Client: What is the most distinctive residue at this site?

Consultant: A target histidine, one of an adjacent pair beside a helical surface rich in methionines.

Client: The target is a bacterial DUF305 domain-containing protein: MKRMITAGLLAFGWLAAAHAEHPGAHLHGAPDVPAQYGPSFERFAGEMNVGMGKMMTDMHAPGYTGDPDIDFLAMMIPHHEGAVDMARLVLQHGNDPVTRKLAEDIIASQRVEIEGMQRRLEGLRRGASRVDPGGYPALSGTRGD

My starting design is a three-helix minibinder: GMSREDLALLALLAVMIEATGSEKLIRRIERIVEGLSPEEKEIFRSFYDFFADRYLEFMRRSQ

Co-folded model of the target and the binder:
């Protein structure tokens, strides 16, 4: 399988090398963007920047509880919502049928994942609050025996 | 072929989906990119590098 992406360690299972090559915090070869593609592309780029900023704010907003299962889900839900928002921008500005179909499928699949993560997060939070006075929880909210 | 704008949009989706860890969608994007012409791959890679750098910058600022 050809490597499609050479730069970022952004998600487990793709590429790790770019972070190991972080000498002095500067990356060379940054592309010359944005060529002037007209008002529609400029609006897209502005909307993308706003959407990414919102995603980062929402990922950071919950704060950390110290429970890595809760903290991971609380961060990943808004991250997935950001991916949905970017796919919606593709549907607003894109013309390629293959890319538009991909965007539609991203929206559908990511919404299912978001709903599942939201339910799991709610369950973990309720599990931590259900400690009985007569005993310790059987590792509610964490892996255990 | 895909326009430069459409290649930029595909690159944005690639960065975002890679970060979610959604392997099925990641492999689908890889197949689409593999089918691009050499010129289209070069344009895609340029936008991907740009968006990945912006994404990593956002992540560093939030940490």
């Amino acid at each position: 399988m050809k490597r499609m992406i050479t730069a970022g360690l952004l998600a487990f299972g793709w590429l790790a090398a770019a972070h190991a090559e972080h000498p002095g915090a500067h990356l060379h070869g940054a592309p010359d963007v944005p060529a002037q593609y007209g008002p529609s592309f400029e609006r897209f780029a502005g909307e993308m920047n706003v959407g990414m900023g919102k995603m980062m704010t929402d990922m950071h907003a919950p704060g950390y509880t110290g429970d890595p299962d809760i903290d991971f889900l609380a961060m990943m839900i808004p991250h997935h919502e950001g991916a949905v928002d970017m796919a919606r921008l593709v549907l607003q500005h894109g013309n390629d049928p293959v890319t538009r179909k991909l965007a539609e499928d991203i929206i559908a699949s990511q919404r299912v994942e978001i709903e599942g993560m939201q339910r799991r997060l709610e369950g973990l939070r309720r599990g931590a609050s259900r400690v009985d006075p007569g005993g310790y929880p059987a590792l509610s909210g964490t892996r255990g025996d | 072929g895909m326009s430069r704008e459409d290649l930029a949009l595909l690159a944005l989706l690639a960065v975002m989906i890679e970060a979610t860890g959604s392997e099925k969608l990641i492999r689908r994007i890889e197949r689409i990119v593999e089918g691009l012409s050499p010129e289209e791959k070069e344009i895609f890679r340029s936008f991907y590098d740009f968006f990945a750098d912006r994404y990593l910058e956002f992540m560093r600022r939030s940490q």

Consultant: All structures and binding effects here are computed, not measured. Each mutant is compared with the parent, the best design so far, and edits are always in the binder.

Client: Explain what valine in place of Glu5 and Leu13, lysine in place of Glu30 and threonine in place of Val33 do to binding.

Consultant: They greatly impair predicted binding. Leu13, in helix 1, fills a pocket of target Ala87, Val90, Leu102, Ala103 and Ile106; valine reaches only Val90 and Leu102. The binder shifts, and its Asp6 loses backbone hydrogen bonds to target Asn95 and Asp96. An underfilled pocket may contribute.

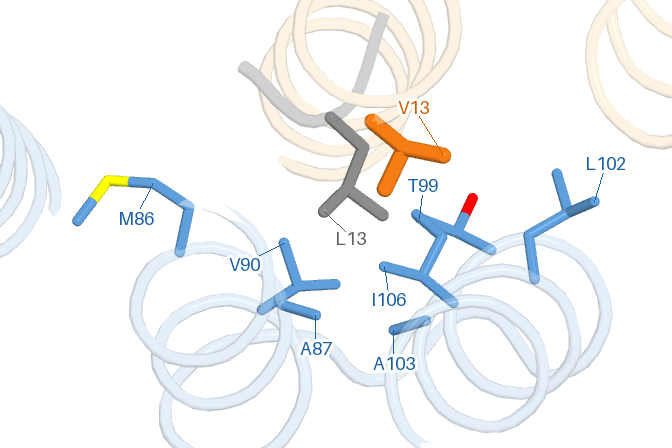
Valine in place of Leu13 near target Val90 and Leu102, with old side chains gray, new ones orange and target residues blue. These views use one predicted model apiece and draw its polar contacts as dashes; some don't hold up in repeat predictions, and the text doesn't count them.

Client: Is leucine in place of Thr20 an improvement or a regression?

Consultant: A large predicted improvement, so this mutant becomes the parent. Threonine, in helix 1, touches target His80; leucine adds Ala83 and Gln110 as the binder shifts. Its longer, nonpolar side chain probably fills that space better.

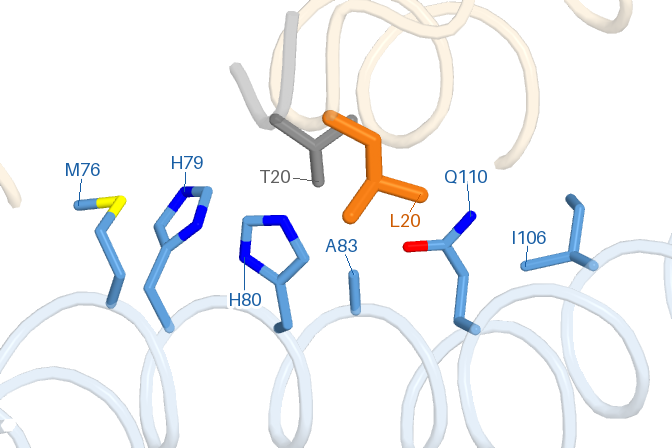
Leucine in place of Thr20, with target His80, Ala83 and Gln110.

Client: How do glutamine in place of Leu13, asparagine in place of Glu30, isoleucine in place of Ala52 and methionine in place of Arg60 affect the association's stability?

Consultant: The modelled association becomes much less stable. Gln13 hydrogen-bonds to the backbone of target Thr99 and Ala103, but that may not repay burying a polar amide. The other edited positions make little contact.

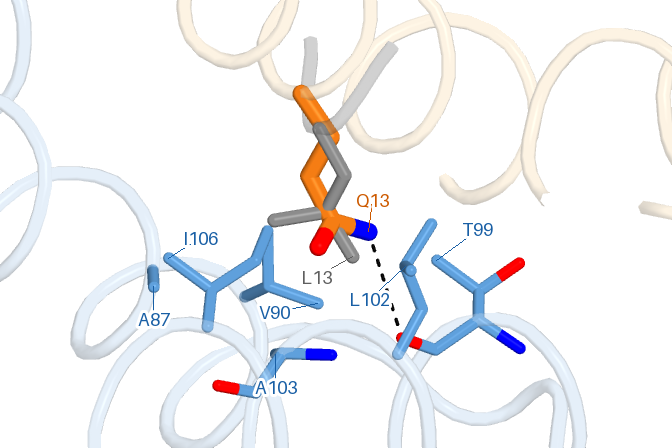
Glutamine in place of Leu13, with target Thr99, Leu102 and Ala103.

Client: Is binding diminished with alanine in place of Phe47?

Consultant: No, predicted binding is about the same. The helix 3 ring rests against target Val33, Tyr37 and Phe41. Alanine gives up that packing, so it appears dispensable.

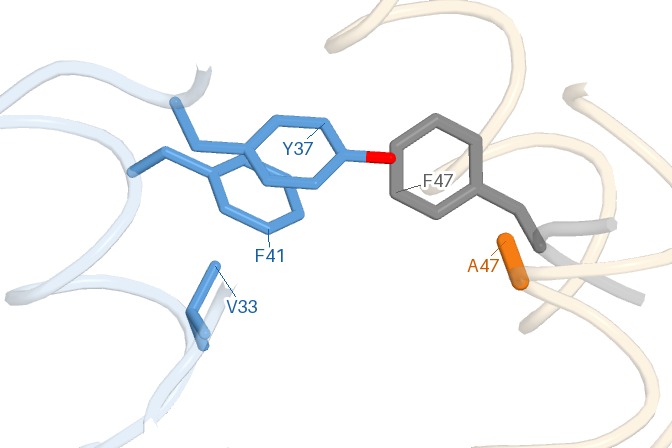
Alanine in place of Phe47, with target Val33, Tyr37 and Phe41.

Client: What does glutamine in place of Ile26 do?

Consultant: It leaves predicted binding essentially unchanged. This helix 2 isoleucine only grazes target Arg3 and Thr6, so little is lost when glutamine makes no lasting contact.

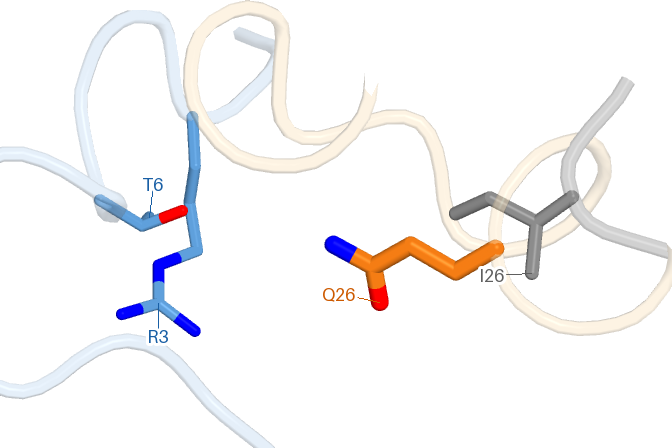
Glutamine in place of Ile26, with target Arg3 and Thr6.

Client: How does the mutant with valine in place of Ile29 and Ile32, tryptophan in place of Glu30 and glycine in place of Phe50 compare?

Consultant: It is a large predicted regression. The helix 2 valines contact target Leu102 and Val98, but Trp30 finds no steady partner, and Gly50 loses the packing against target Pro34. Glycine might also loosen helix 3, though no edit is isolated.

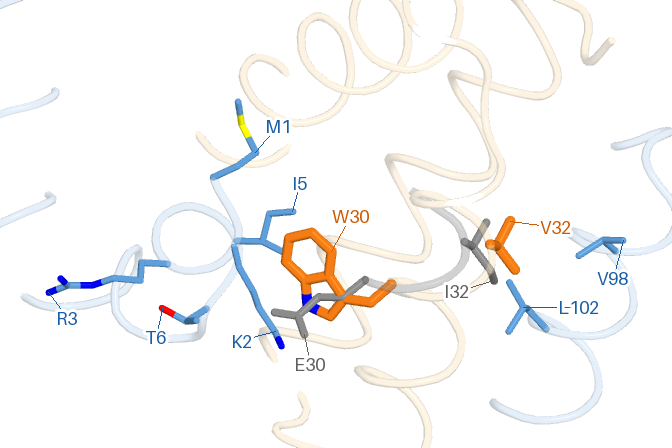
Tryptophan in place of Glu30 and valine in place of Ile32, with target Thr6, Val98 and Leu102.

Client: Is the association more or less stable with phenylalanine in place of Leu9, valine in place of Leu12, isoleucine in place of Glu18 and leucine in place of Ile32?

Consultant: Computed stability is about the same. In helix 1, Phe9 adds target Phe41 and Gly94 to leucine's contacts, while the smaller Val12 loses target Met86. Gains and losses may cancel.

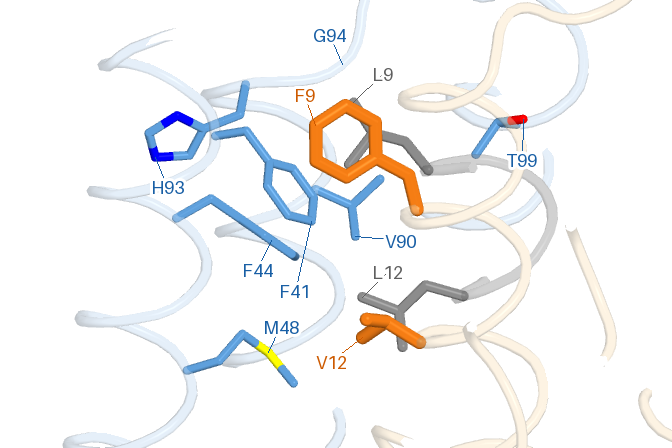
Phenylalanine in place of Leu9 and valine in place of Leu12, with target Phe41, Phe44 and Met48.

Client: Is binding diminished with arginine in place of Glu5, valine in place of Leu20, aspartate in place of Leu25 and methionine in place of Phe58?

Consultant: Yes, predicted binding is diminished, although Arg5 hydrogen-bonds to target Ser40. Val20, short like the earlier threonine, loses target Ala83 and Gln110, and Asp25 sets a charge against target Ile106. Either could contribute.

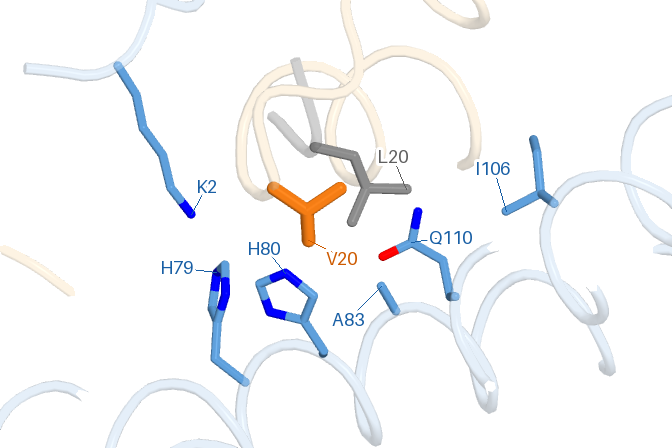
Valine in place of Leu20, with target His79, His80, Ala83 and Gln110.

Client: Explain the effect of valine in place of Tyr48.

Consultant: It leaves modelled binding much as it is. This helix 3 tyrosine merely brushes target Leu9, so valine has little contact to lose.

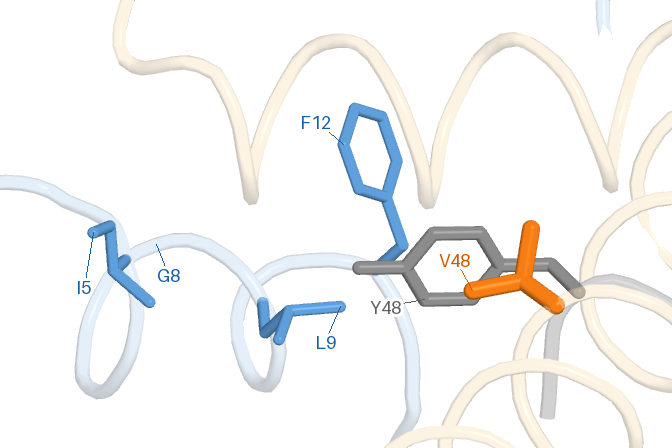
Valine in place of Tyr48, with target Leu9 and Phe12.

Client: Is isoleucine in place of Arg60 better or worse?

Consultant: Neither; it is predicted to perform on par. Neither side chain holds a contact from this spot late in helix 3, which probably explains the tolerance.

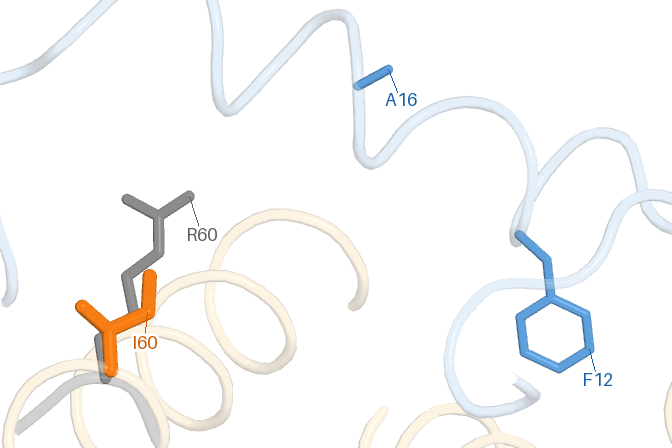
Isoleucine in place of Arg60, with target Phe12 and Ala16.

Client: How stable is the association with methionine in place of Glu5, phenylalanine in place of Met16, glutamine in place of Glu30 and isoleucine in place of Phe51?

Consultant: It is predicted to become more stable, and the new parent carries all four edits. In helix 1, Met5 packs against target Phe41 and Phe44, where glutamate barely reaches the surface. Phe16 keeps target Ala83 and Met86 and adds Met52 and Met55; flexible methionines accommodate rings well. Ile51 retains target Met48, and Gln30 hardly makes contact. The added nonpolar packing plausibly helps, but no edit earns the credit alone.

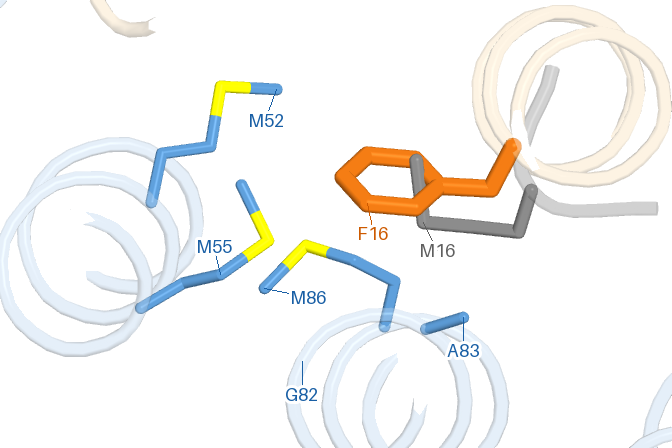
Phenylalanine in place of Met16, with target Met52, Met55, Ala83 and Met86.

Client: Is binding diminished with tyrosine in place of Leu13?

Consultant: Yes, greatly, in the prediction. Tyrosine keeps the pocket contacts and hydrogen-bonds to the backbone of target Thr99 and Ala103. However, binder Asp6, Leu10 and Ile17 lose packing, suggesting that the ring crowds the pocket. Together with the valine and glutamine mutants, this points to a nonpolar side chain of leucine's size.

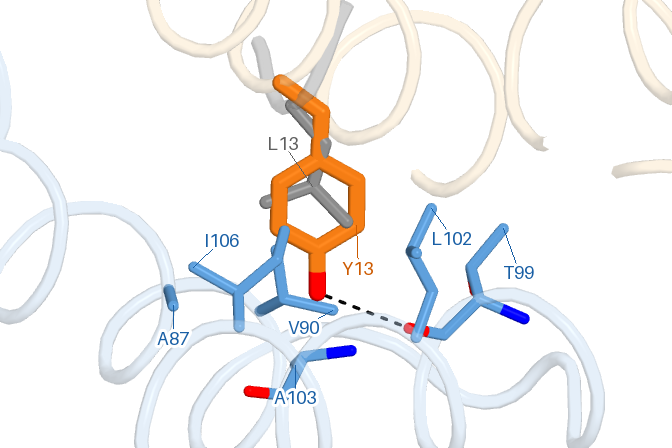
Tyrosine in place of Leu13, with target Val90, Thr99, Ala103 and Ile106.

Client: What do valine in place of Arg4, arginine in place of Glu18, methionine in place of Phe44 and lysine in place of Phe47 do?

Consultant: They severely impair predicted binding, and no reliable arrangement emerges. In the parent, Arg4 and Phe47 meet target Tyr37, Glu18 meets target Phe12 and Leu15, and Phe44 meets target Trp14. Without new contacts to compare, the cause is unclear.

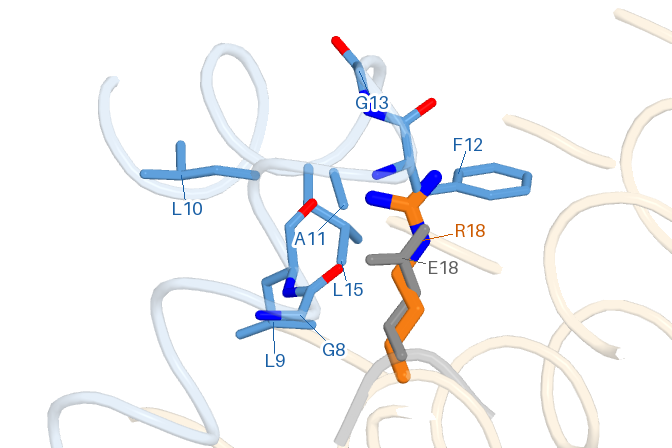
Arginine in place of Glu18, laid onto the parent's pose, with target Phe12 and Leu15.

Client: Are glutamate in place of Arg4 and Ala8, leucine in place of Ala19 and glutamine in place of Glu57 an improvement or a regression?

Consultant: A large computed regression. In helix 1, Glu4 scarcely reaches target Tyr37, and Glu8 puts a charge against target Phe41, which binder Met5 lets go. That aromatic patch may suit acids poorly.

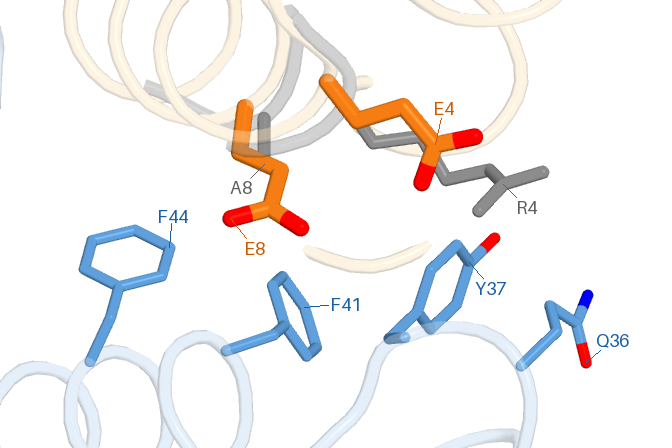
Glutamate in place of Ala8 and Arg4, with target Tyr37 and Phe41.

Client: What happens to stability with glutamate in place of Asp6, isoleucine in place of Lys41, leucine in place of Phe47 and methionine in place of Tyr48?

Consultant: The predicted association becomes far less stable, with no dependable placement. In the parent, Asp6 hydrogen-bonds to the backbone of target Asn95 and Asp96, and Tyr48 now packs against target Trp14 and Leu15. The longer glutamate might miss those bonds, but that is conjecture.

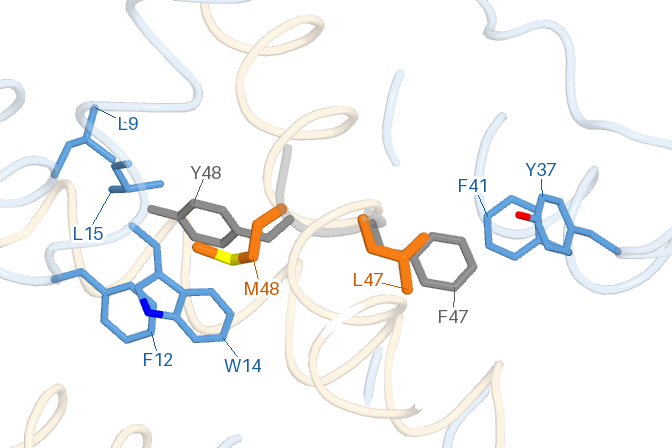
Methionine in place of Tyr48 and leucine in place of Phe47, laid onto the parent's pose, with target Trp14, Leu15, Tyr37 and Phe41.

Client: Is binding diminished with glutamine in place of Arg60?

Consultant: No, predicted binding is undiminished, and the parent stays. Neither residue makes steady contact, and the lost backbone hydrogen bond between binder Ser62 and target His60 appears to matter little.

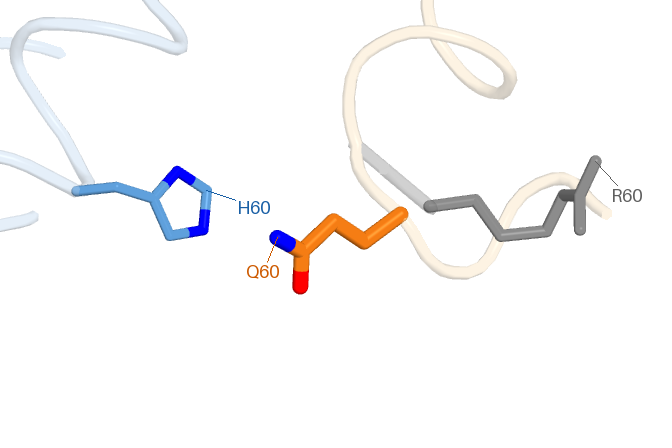
Glutamine in place of Arg60 near target His60, with the parent laid onto the new pose.

Client: Which design comes out best?

Consultant: The one carrying Met5, Phe16, Leu20, Gln30 and Ile51, with far better predicted binding than the start: GMSRMDLALLALLAVFIEALGSEKLIRRIQRIVEGLSPEEKEIFRSFYDFIADRYLEFMRRSQ

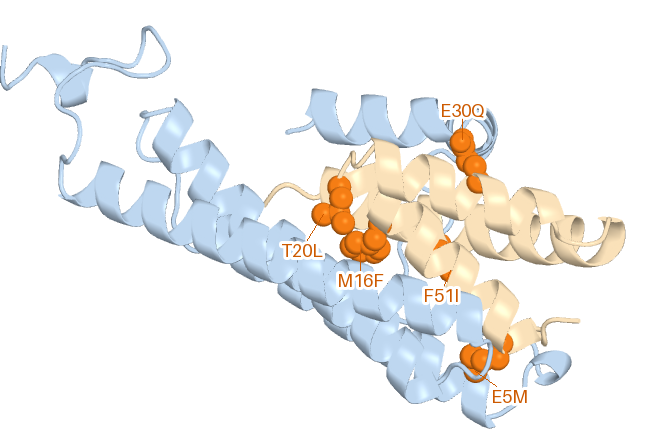
The final complex, with the target pale blue, the binder pale orange and side chains that differ from the start as orange spheres.

Client: What does this target want from a binder?

Consultant: The predictions favor a nonpolar face on helix 1. The firmest evidence is for Leu13 in the pocket around target Val90 and Ile106, and Leu20 beside target His80. Support is less direct for Phe16 among the target's methionines, Met5 against its phenylalanines, and Asp6 bonding to its loop backbone. Binder positions 26, 47, 48 and 60 tolerate the single edits tried. The predictions disfavor tyrosine at 13 and short side chains at 20 and, more tentatively, valine or glutamine at 13 and charges against the target's nonpolar patches.